Editing a minibinder against Paragonimus dynein light chain

The target is dynein light chain from Paragonimus, possibly a single domain of it.

Target sequence: MQDNSSHELNSETAFIELNEMPVGMQADAVRFTVDAMNKNHDEGIVAAYVKRVFDRTYEPSWHCVVGRNFGSCVGHEGRSFTYFYLRENAVLLFKCG

Starting binder: MYYDVTEDELRAEFPGYDVDITQDGDEATIRLVRPGSPEVLVLYFVRIDDGWLLRAIRIEPKQ

In silico complex, binder last:
């Protein structure tokens, strides 16, 4: 199987709109989202992947929304919230519960 | 809502990474490379009032 990502790996930039989490955790959020988007373009599948990996890495319960245009208002635990743009999507990720 | 980012804090958040920090006035760029990884993490900070705000994270190929 040919791996085009290592031969023509493109740069990815996430633009942070609001972040209330440690910088290492924020970097993980971006990396996991890129990984998910590289495997599937479906926003729901991307959100499920990121939520699942965050639950495994940082303890449950995380929630993730991925979409091009949505409003939101959520409560979250301290230092466990991020909202960023990547490609054509907004990504909301937070811990509650 | 602002990060108080120091070199010691960055090294603690990214154990095992090679850290290269470049600051030019109110902007700071932090390049993070973990040996064996095919990628580089680049953090872009801007000074806002009394703190640093993380405005962007770039993932790019090593080299």
């Amino acid at each position: 199987m040919q791996d085009n990502s290592s031969h023509e790996l493109n740069s990815e930039t996430a633009f942070i709109e609001l972040n209330e989490m440690p910088v290492g955790m924020q970097a993980d959020a971006v990396r996991f989202t890129v990984d998910a988007m590289n495997k599937n373009h479906d926003e729901g599948i991307v959100a499920a992947y990121v939520k699942r990996v965050f639950d495994r890495t940082y303890e449950p319960s995380w929630h993730c929304v991925v979409g091009r245009n949505f409003g939101s208002c959520v409560g979250h635990e301290g230092r466990s919230f991020t909202y960023f743009y990547l490609r054509e999507n907004a990504v909301l990720l937070f811990k509650c519960g | 809502m602002y990060y108080d980012v120091t070199e010691d804090e960055l090294r603690a958040e990214f154990p095992g990474y090679d850290v290269d920090i470049t600051q030019d006035g109110d902007e700071a760029t932090i390049r993070l490379v973990r040996p064996g990884s095919p990628e580089v993490l680049v953090l872009y900070f801007v000074r806002i009032d009394d703190g640093w705000l993380l405005r962007a994270i770039r993932i790019e190929p090593k080299q």

Every structure and binding effect described here, however plausible, is a prediction rather than a measurement.

Round 1 edits the binder with Glu13→Leu, Phe14→Gly, Glu39→Asp and Leu43→Ile, and computed binding goes down sharply. Phe14 lies against the target's helical Val23, Gly24 and Ala27, a surface that glycine, lacking a side chain, leaves uncovered. Leu13 cannot make Glu13's hydrogen bond to the backbone of target Gly24. These losses probably matter most, since Asp39 keeps the salt bridge to target Arg31 and Ile43 gains contact with target Val23. The starting design remains the incumbent, the best so far.

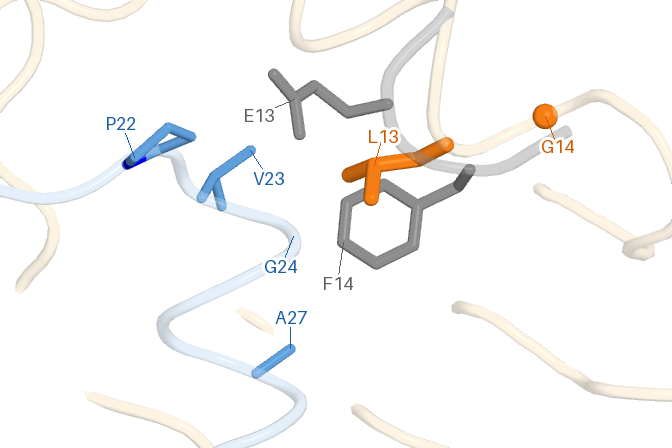
Glu13→Leu and Phe14→Gly near target Val23, Gly24 and Ala27, with old side chains gray, new ones orange and target residues blue. In every panel, a dashed line is a polar contact in that particular model; the description keeps to bonds found in a majority of the models.

In round 2, Tyr17→Leu, Glu39→Asp, Glu60→Val and Pro61→Ile are together predicted to be neutral. The shorter Asp39 still pairs with target Arg31. At the end of the binder's fourth strand, Ile61 trades proline's contact with target Leu9 for contacts with Asn10 and Arg31, including a backbone hydrogen bond to Asn10. Positions 17 and 60 hardly engage the target either way. The incumbent stays.

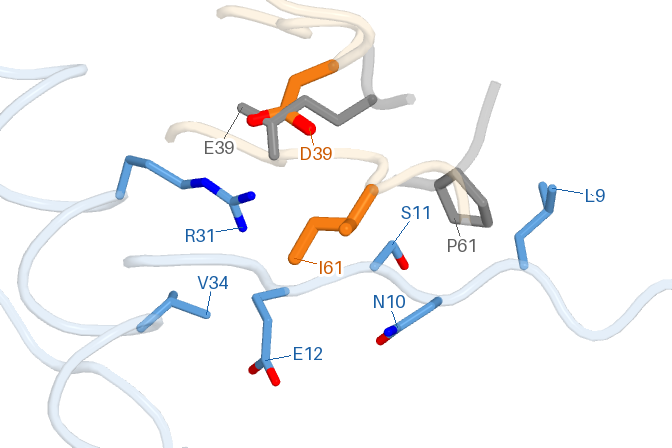
Pro61→Ile and Glu39→Asp with target Leu9, Asn10 and Arg31.

Round 3 tries Tyr17→Asp, Phe45→Leu, Ala56→Val and Arg58→Ile, and scores about level with the incumbent, which is kept. Ile58 gives up arginine's hydrogen bonds to target Ser11 and Thr13, while the other edited positions only graze the target to begin with. Those polar contacts therefore look dispensable, at least in this combination.

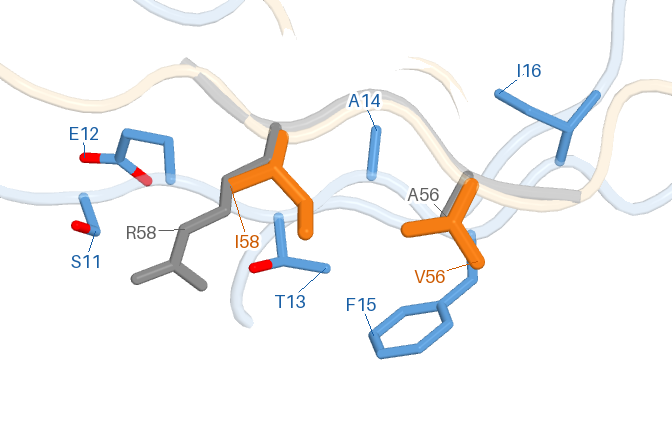
Ala56→Val and Arg58→Ile beside target Ser11 through Ile16.

With Glu39→Arg, Leu41→Tyr, Arg58→Asn and Ile59→Val, round 4 gives a poorer predicted binder. Arg39 finds a salt bridge to target Asp35, but puts positive charge beside target Arg31. Val59, a carbon shorter than isoleucine, holds its backbone bond to target Glu12 yet no longer rests on Val30 and Arg31. Repulsion and lost packing may outweigh the new hydrogen bonds from Tyr41 to target Arg31 and from Asn58 to target Glu12.

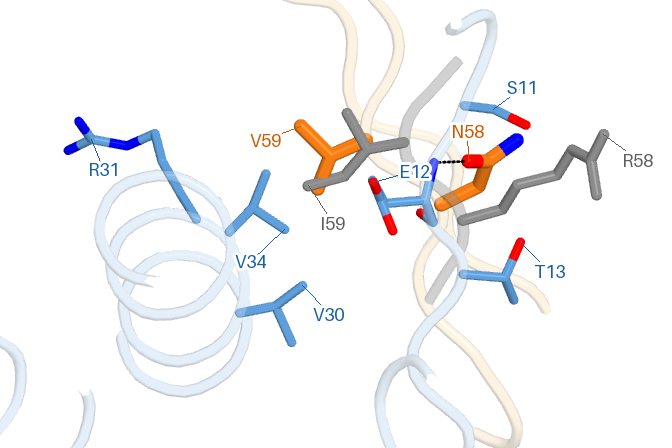
Ile59→Val and Arg58→Asn with target Glu12, Thr13, Val30 and Arg31.

Round 5 combines Glu39→Ala, Leu43→Ala, Phe45→Met and Arg58→Lys, and is predicted to be harmful. Ala39 offers target Arg31 neither charge nor packing, and Lys58 loses the hydrogen bonds to target Ser11 and Thr13. Although Met45 reaches target Val23, the binder shifts and its unedited Glu13 comes away from Val23 and Gly24. With the whole pose moving, no single edit can be blamed.

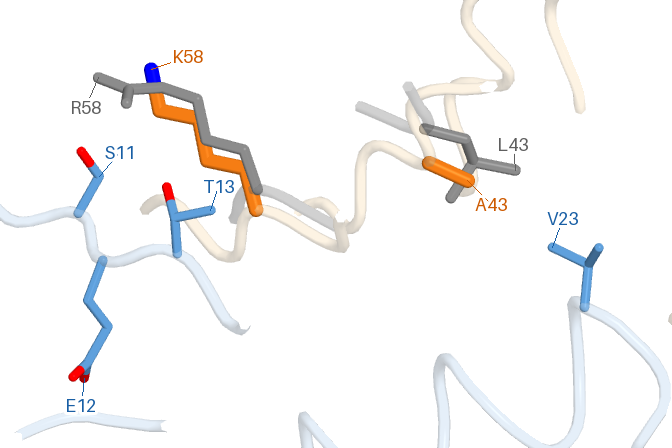
Arg58→Lys and Leu43→Ala with target Ser11, Thr13 and Val23.

Round 6 brings Leu10→Ile, Leu54→Phe, Arg55→Tyr and Ile59→Ala, and the result scores far below the incumbent. Phe54 keeps leucine's contacts with target Ile16 and Gln26 and, like Ile10, adds Val23. Tyr55 preserves the backbone bond to target Ile16. The clearest loss is at position 59, where alanine gives up both the packing on target Val30 and Arg31 and the backbone bond to Glu12. As in round 4, this site seems to need a longer side chain.

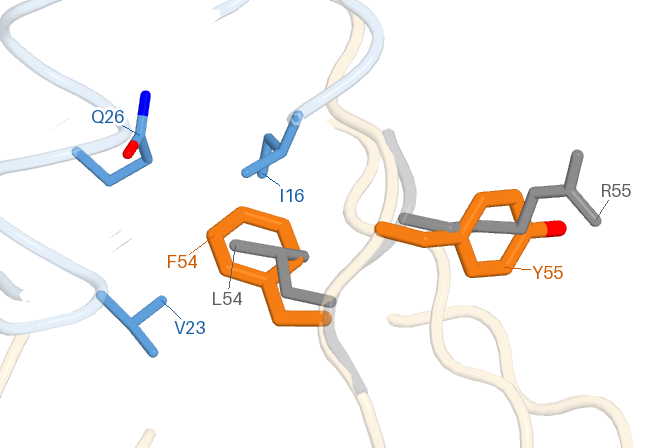
Leu54→Phe and Arg55→Tyr with target Ile16, Val23 and Gln26, the old binder overlaid on the new pose.

The edits in round 7 are Glu39→Met, Leu41→Ala, Phe45→Trp and Leu54→Met, and they are predicted to be strongly deleterious. Target Arg31 loses its salt bridge as Met39 contacts target Leu9 instead, and loses packing as position 41 shrinks. Met54 keeps target Gln26 but lets go of Ile16. Trp45 gains target Val23, apparently too little to make up for the rest.

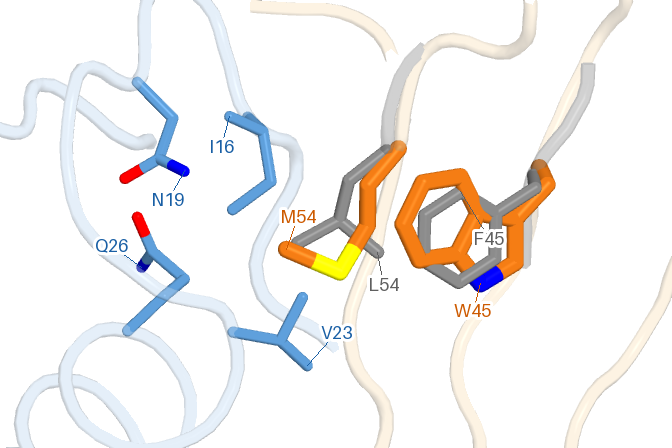
Leu54→Met and Phe45→Trp with target Ile16, Val23 and Gln26.

Computed binding goes down in round 8, with Leu10→Phe, Leu54→Ala, Ile57→Met and Glu60→Asp. Met57 reproduces isoleucine's contacts, and Asp60 adds a hydrogen bond to target Ser11. Ala54, however, is too short to fill the space between target Ile16 and Gln26, and binder Glu13 slips off target Val23 and Gly24. Either loss could explain the drop.

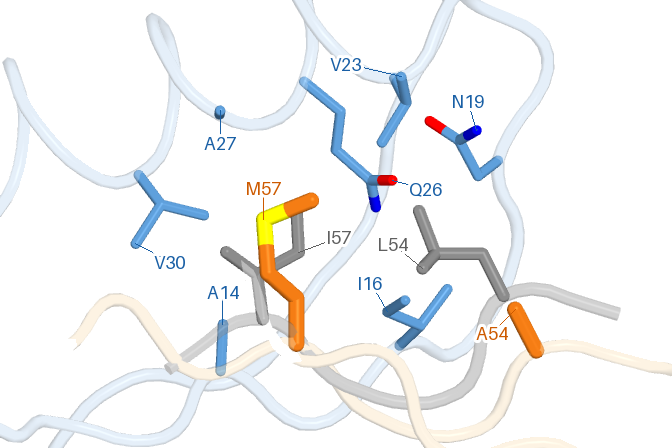
Ile57→Met and Leu54→Ala with target Ile16, Gln26, Ala27 and Val30.

Round 9, made of Phe14→Gln, Leu41→Gln, Leu54→Ala and Glu60→Lys, scores below the incumbent. Gln14 and Gln41 form hydrogen bonds to the target backbone at Gly24 and Ala27 respectively, while binder Glu13 leaves Gly24 for target Arg79. Ala54 again gives up its packing. The new polar contacts seem a poor exchange for nonpolar ones, perhaps because polar groups must shed water to form them.

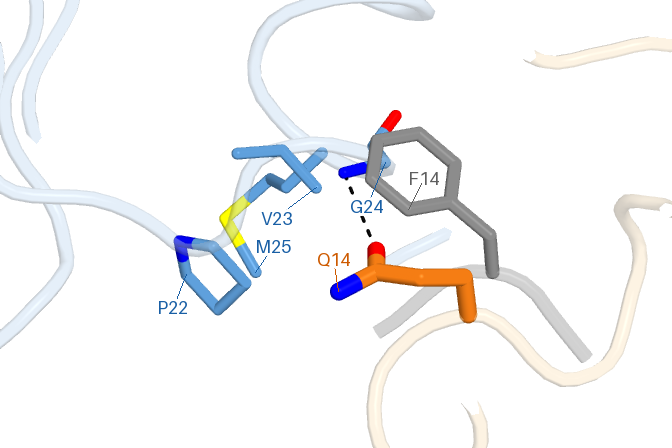
Phe14→Gln near target Val23 and Gly24, the old binder overlaid on the new pose.

Round 10 tests Ser37→Asp alone, and the edit is predicted to be harmless. This binder loop position goes from having no lasting contact to forming a salt bridge with target Arg31. Binder Glu39 already pairs with that arginine, so another acid may add little. The edit is not kept.

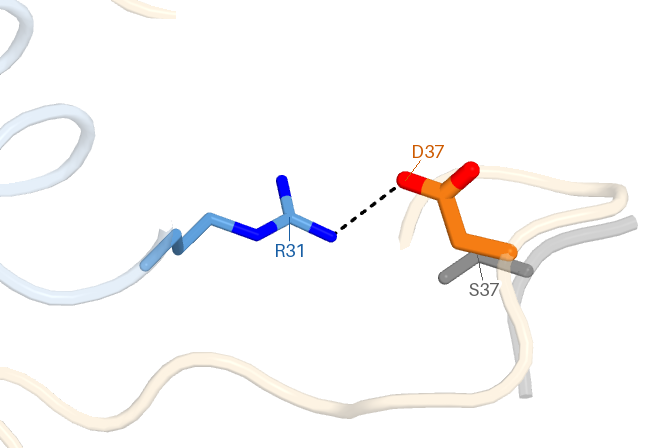
Ser37→Asp with target Arg31.

Ile57→Ala is the only edit in round 11, and it makes a much poorer predicted binder. The backbone bond to target Ala14 survives, as does contact with Val30, but the packing on Gln26 and Ala27 goes. Because the edit is isolated, the lesson is clear: strand pairing alone is not enough here, and the site probably needs more nonpolar bulk than a methyl group supplies.

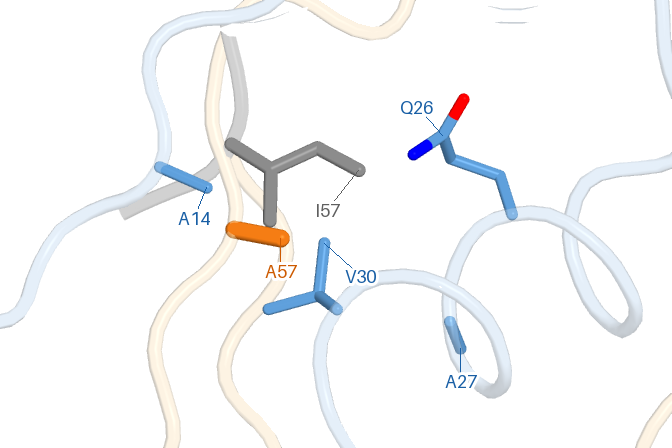
Ile57→Ala with target Ala14, Gln26, Ala27 and Val30.

Round 12 introduces Leu41→Phe, Ile57→Phe, Ile59→Leu and Glu60→Leu, and computed binding goes down steeply. The complex cannot be placed reliably, so there are no new contacts to interpret. The old residues at 41, 57 and 59 all lie against the target helix, and adding aromatic rings there may crowd it, but that is a guess.

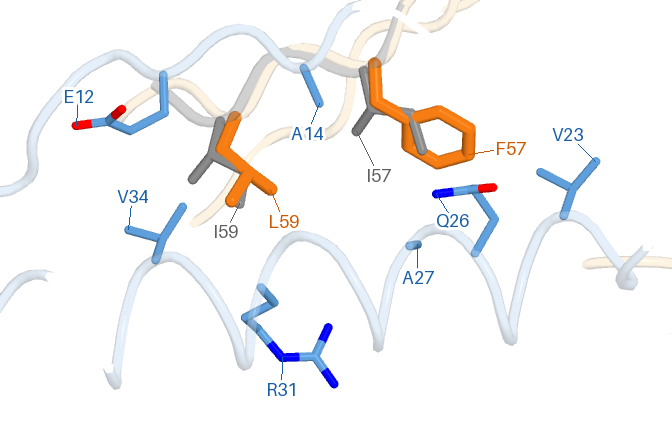
Ile57→Phe and Ile59→Leu with target Gln26, Ala27, Arg31 and Val34.

In round 13, Glu7→Gln is predicted to be helpful, and it gives a new incumbent. Neither residue, in the binder's helix, makes lasting contact with the target. Elsewhere, binder Met1 settles on target Glu20 and Met21, binder Tyr3 settles on target Pro22, and binder Arg58 loses its bond to target Thr13. Removing a negative charge may act indirectly, but the contacts do not establish how.

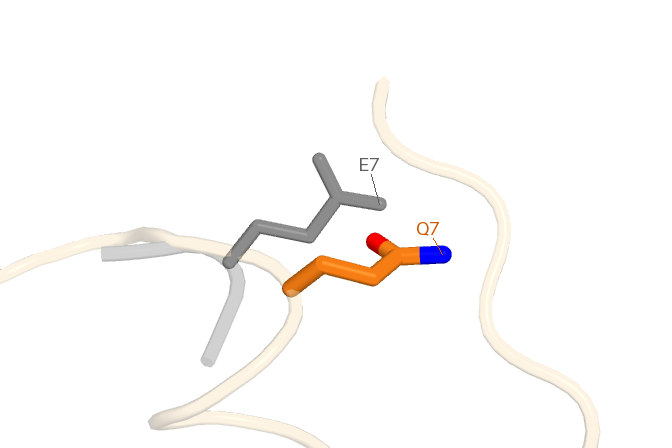
Glu7→Gln, with no target residue near enough to draw.

Round 14 adds Met1→Ala, Ser37→Asp, Glu39→Ile and Ile59→Leu, and scores above the incumbent, so all are carried forward. Asp37 takes over the salt bridge to target Arg31 while Ile39 packs against that arginine, whose long stem is nonpolar. This division of labor may explain why an uncharged residue now suits position 39. Leu59 keeps target Glu12 and Val30 and reaches Val34, and Ala1 gains a hydrogen bond to target Asn19 while leaving Met21. The credit belongs to the set.

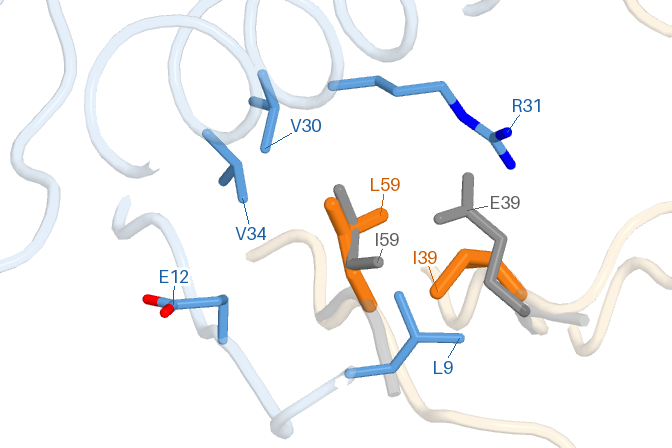
Ile59→Leu and Glu39→Ile with target Leu9, Val30, Arg31 and Val34.

With Asp8→Glu, Ile30→Val, Leu41→Ile and Ile57→Val in round 15, computed binding goes up, and this design becomes the incumbent. Binder positions 8 and 30 are away from the target, and 41 now only brushes it before and after the edit. Val57 retains target Ala14 and Val30 and exchanges Gln26 and Ala27 for Ile16. Alanine lost the same helix contacts without that replacement, so valine may keep just enough bulk. The contacts do not reveal which edit brings the gain.

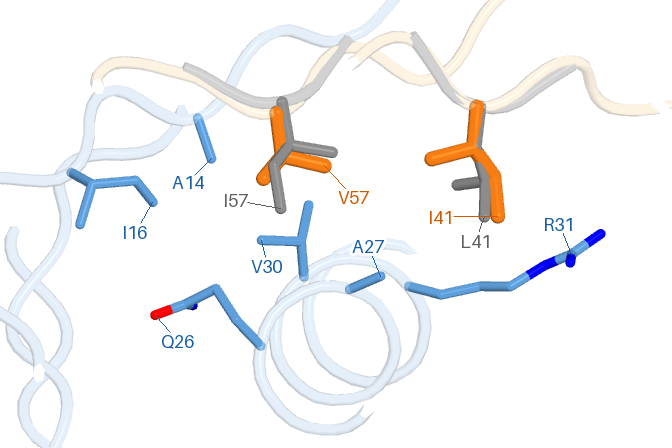
Ile57→Val and Leu41→Ile with target Ile16, Ala27, Val30 and Arg31.

Round 16 makes Glu13→Leu by itself, and it is predicted to be deleterious. Leucine loses the hydrogen bond to the backbone of target Gly24 and scarcely reaches Val23. Backbone amides near the start of a helix lack partners within it, which probably makes a carboxylate well suited here. This edit may also account for part of the drop in round 1.

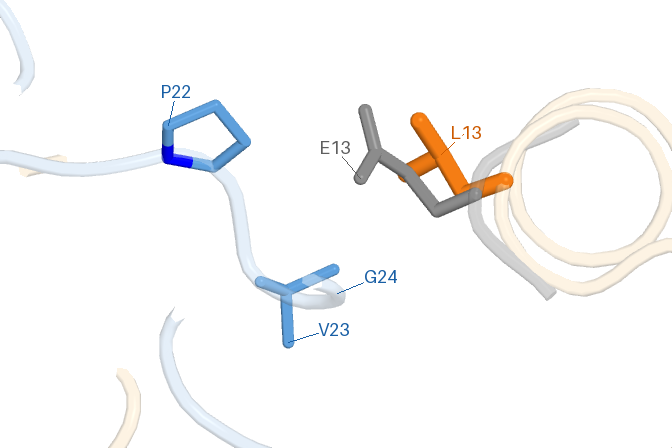
Glu13→Leu with target Pro22, Val23 and Gly24.

Trp52→Tyr, in round 17, is predicted to be neutral and is not carried forward. The position lies on the binder's fourth strand, but neither ring engages the target, consistent with the unchanged outcome.

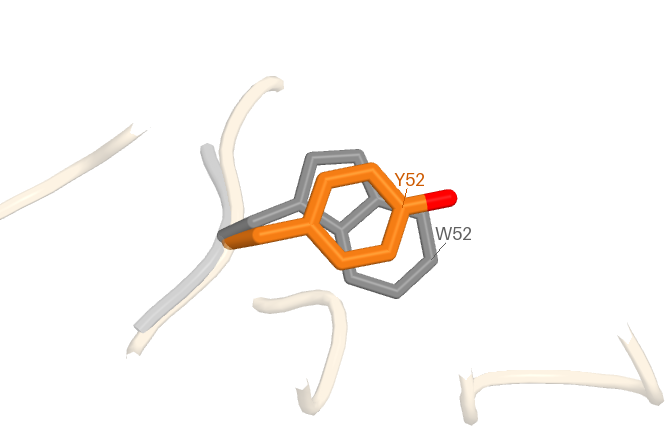
Trp52→Tyr, with no target residue close enough to show.

Round 18 applies Glu13→Val, Phe14→Leu, Ala56→Pro and Leu59→Ile, and yields a far poorer predicted binder. Val13 loses target Val23 and Gly24, Leu14 loses target Ala27, and binder Ala1 detaches from target Asn19 and Glu20. Pro56 may also distort the pairing strand, since proline restricts the backbone and has no amide hydrogen. Ile59 retains most of leucine's contacts and seems the least likely cause.

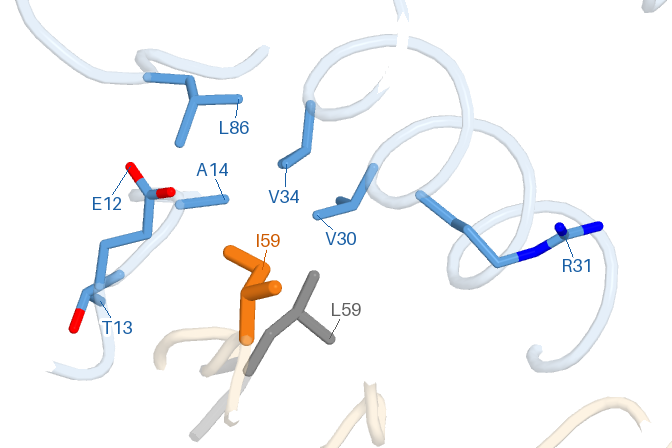
Leu59→Ile with target Glu12, Val30, Arg31 and Val34.

The best design overall is the one from round 15, which also carries the edits of rounds 13 and 14. It scores far above the start, and its interface is predicted with confidence.

Final binder: AYYDVTQEELRAEFPGYDVDITQDGDEATVRLVRPGDPIVIVLYFVRIDDGWLLRAVRLEPKQ

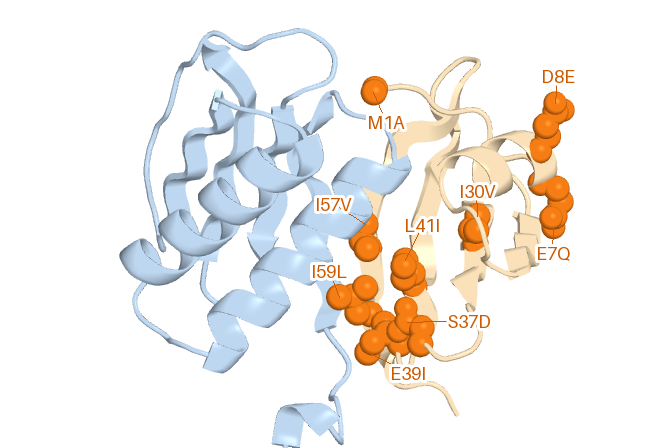
The whole final complex, with the target pale blue, the binder pale orange and side chains that differ from the start as orange spheres.

The predictions favor a binder that pairs a strand with this target's strand and packs against the neighboring helix. Binder positions 55, 57 and 59 make the backbone bonds to target Ile16, Ala14 and Glu12. The favored side chains along this strand are medium-sized and aliphatic: leucine at 54, valine or isoleucine at 57, and leucine or isoleucine at 59, covering target Ile16, Gln26, Val30 and Val34. Around target Val23 and Gly24, the predictions favor binder Glu13 for its hydrogen bond and Phe14 for its broad nonpolar face. Target Arg31 appears best served by an acid plus packing, supplied by binder Asp37 and Ile39.

The clearest edits to avoid are alanine at binder position 57 and leucine at 13, each predicted to be harmful alone. Evidence from combined edits also argues against shrinking 54 or 59, replacing Phe14, leaving target Arg31 without an acid, and placing proline at 56 or phenylalanine at 57. Positions 17, 52, 58 and 60 look more forgiving, and an added hydrogen bond or salt bridge does not by itself promise better predicted binding.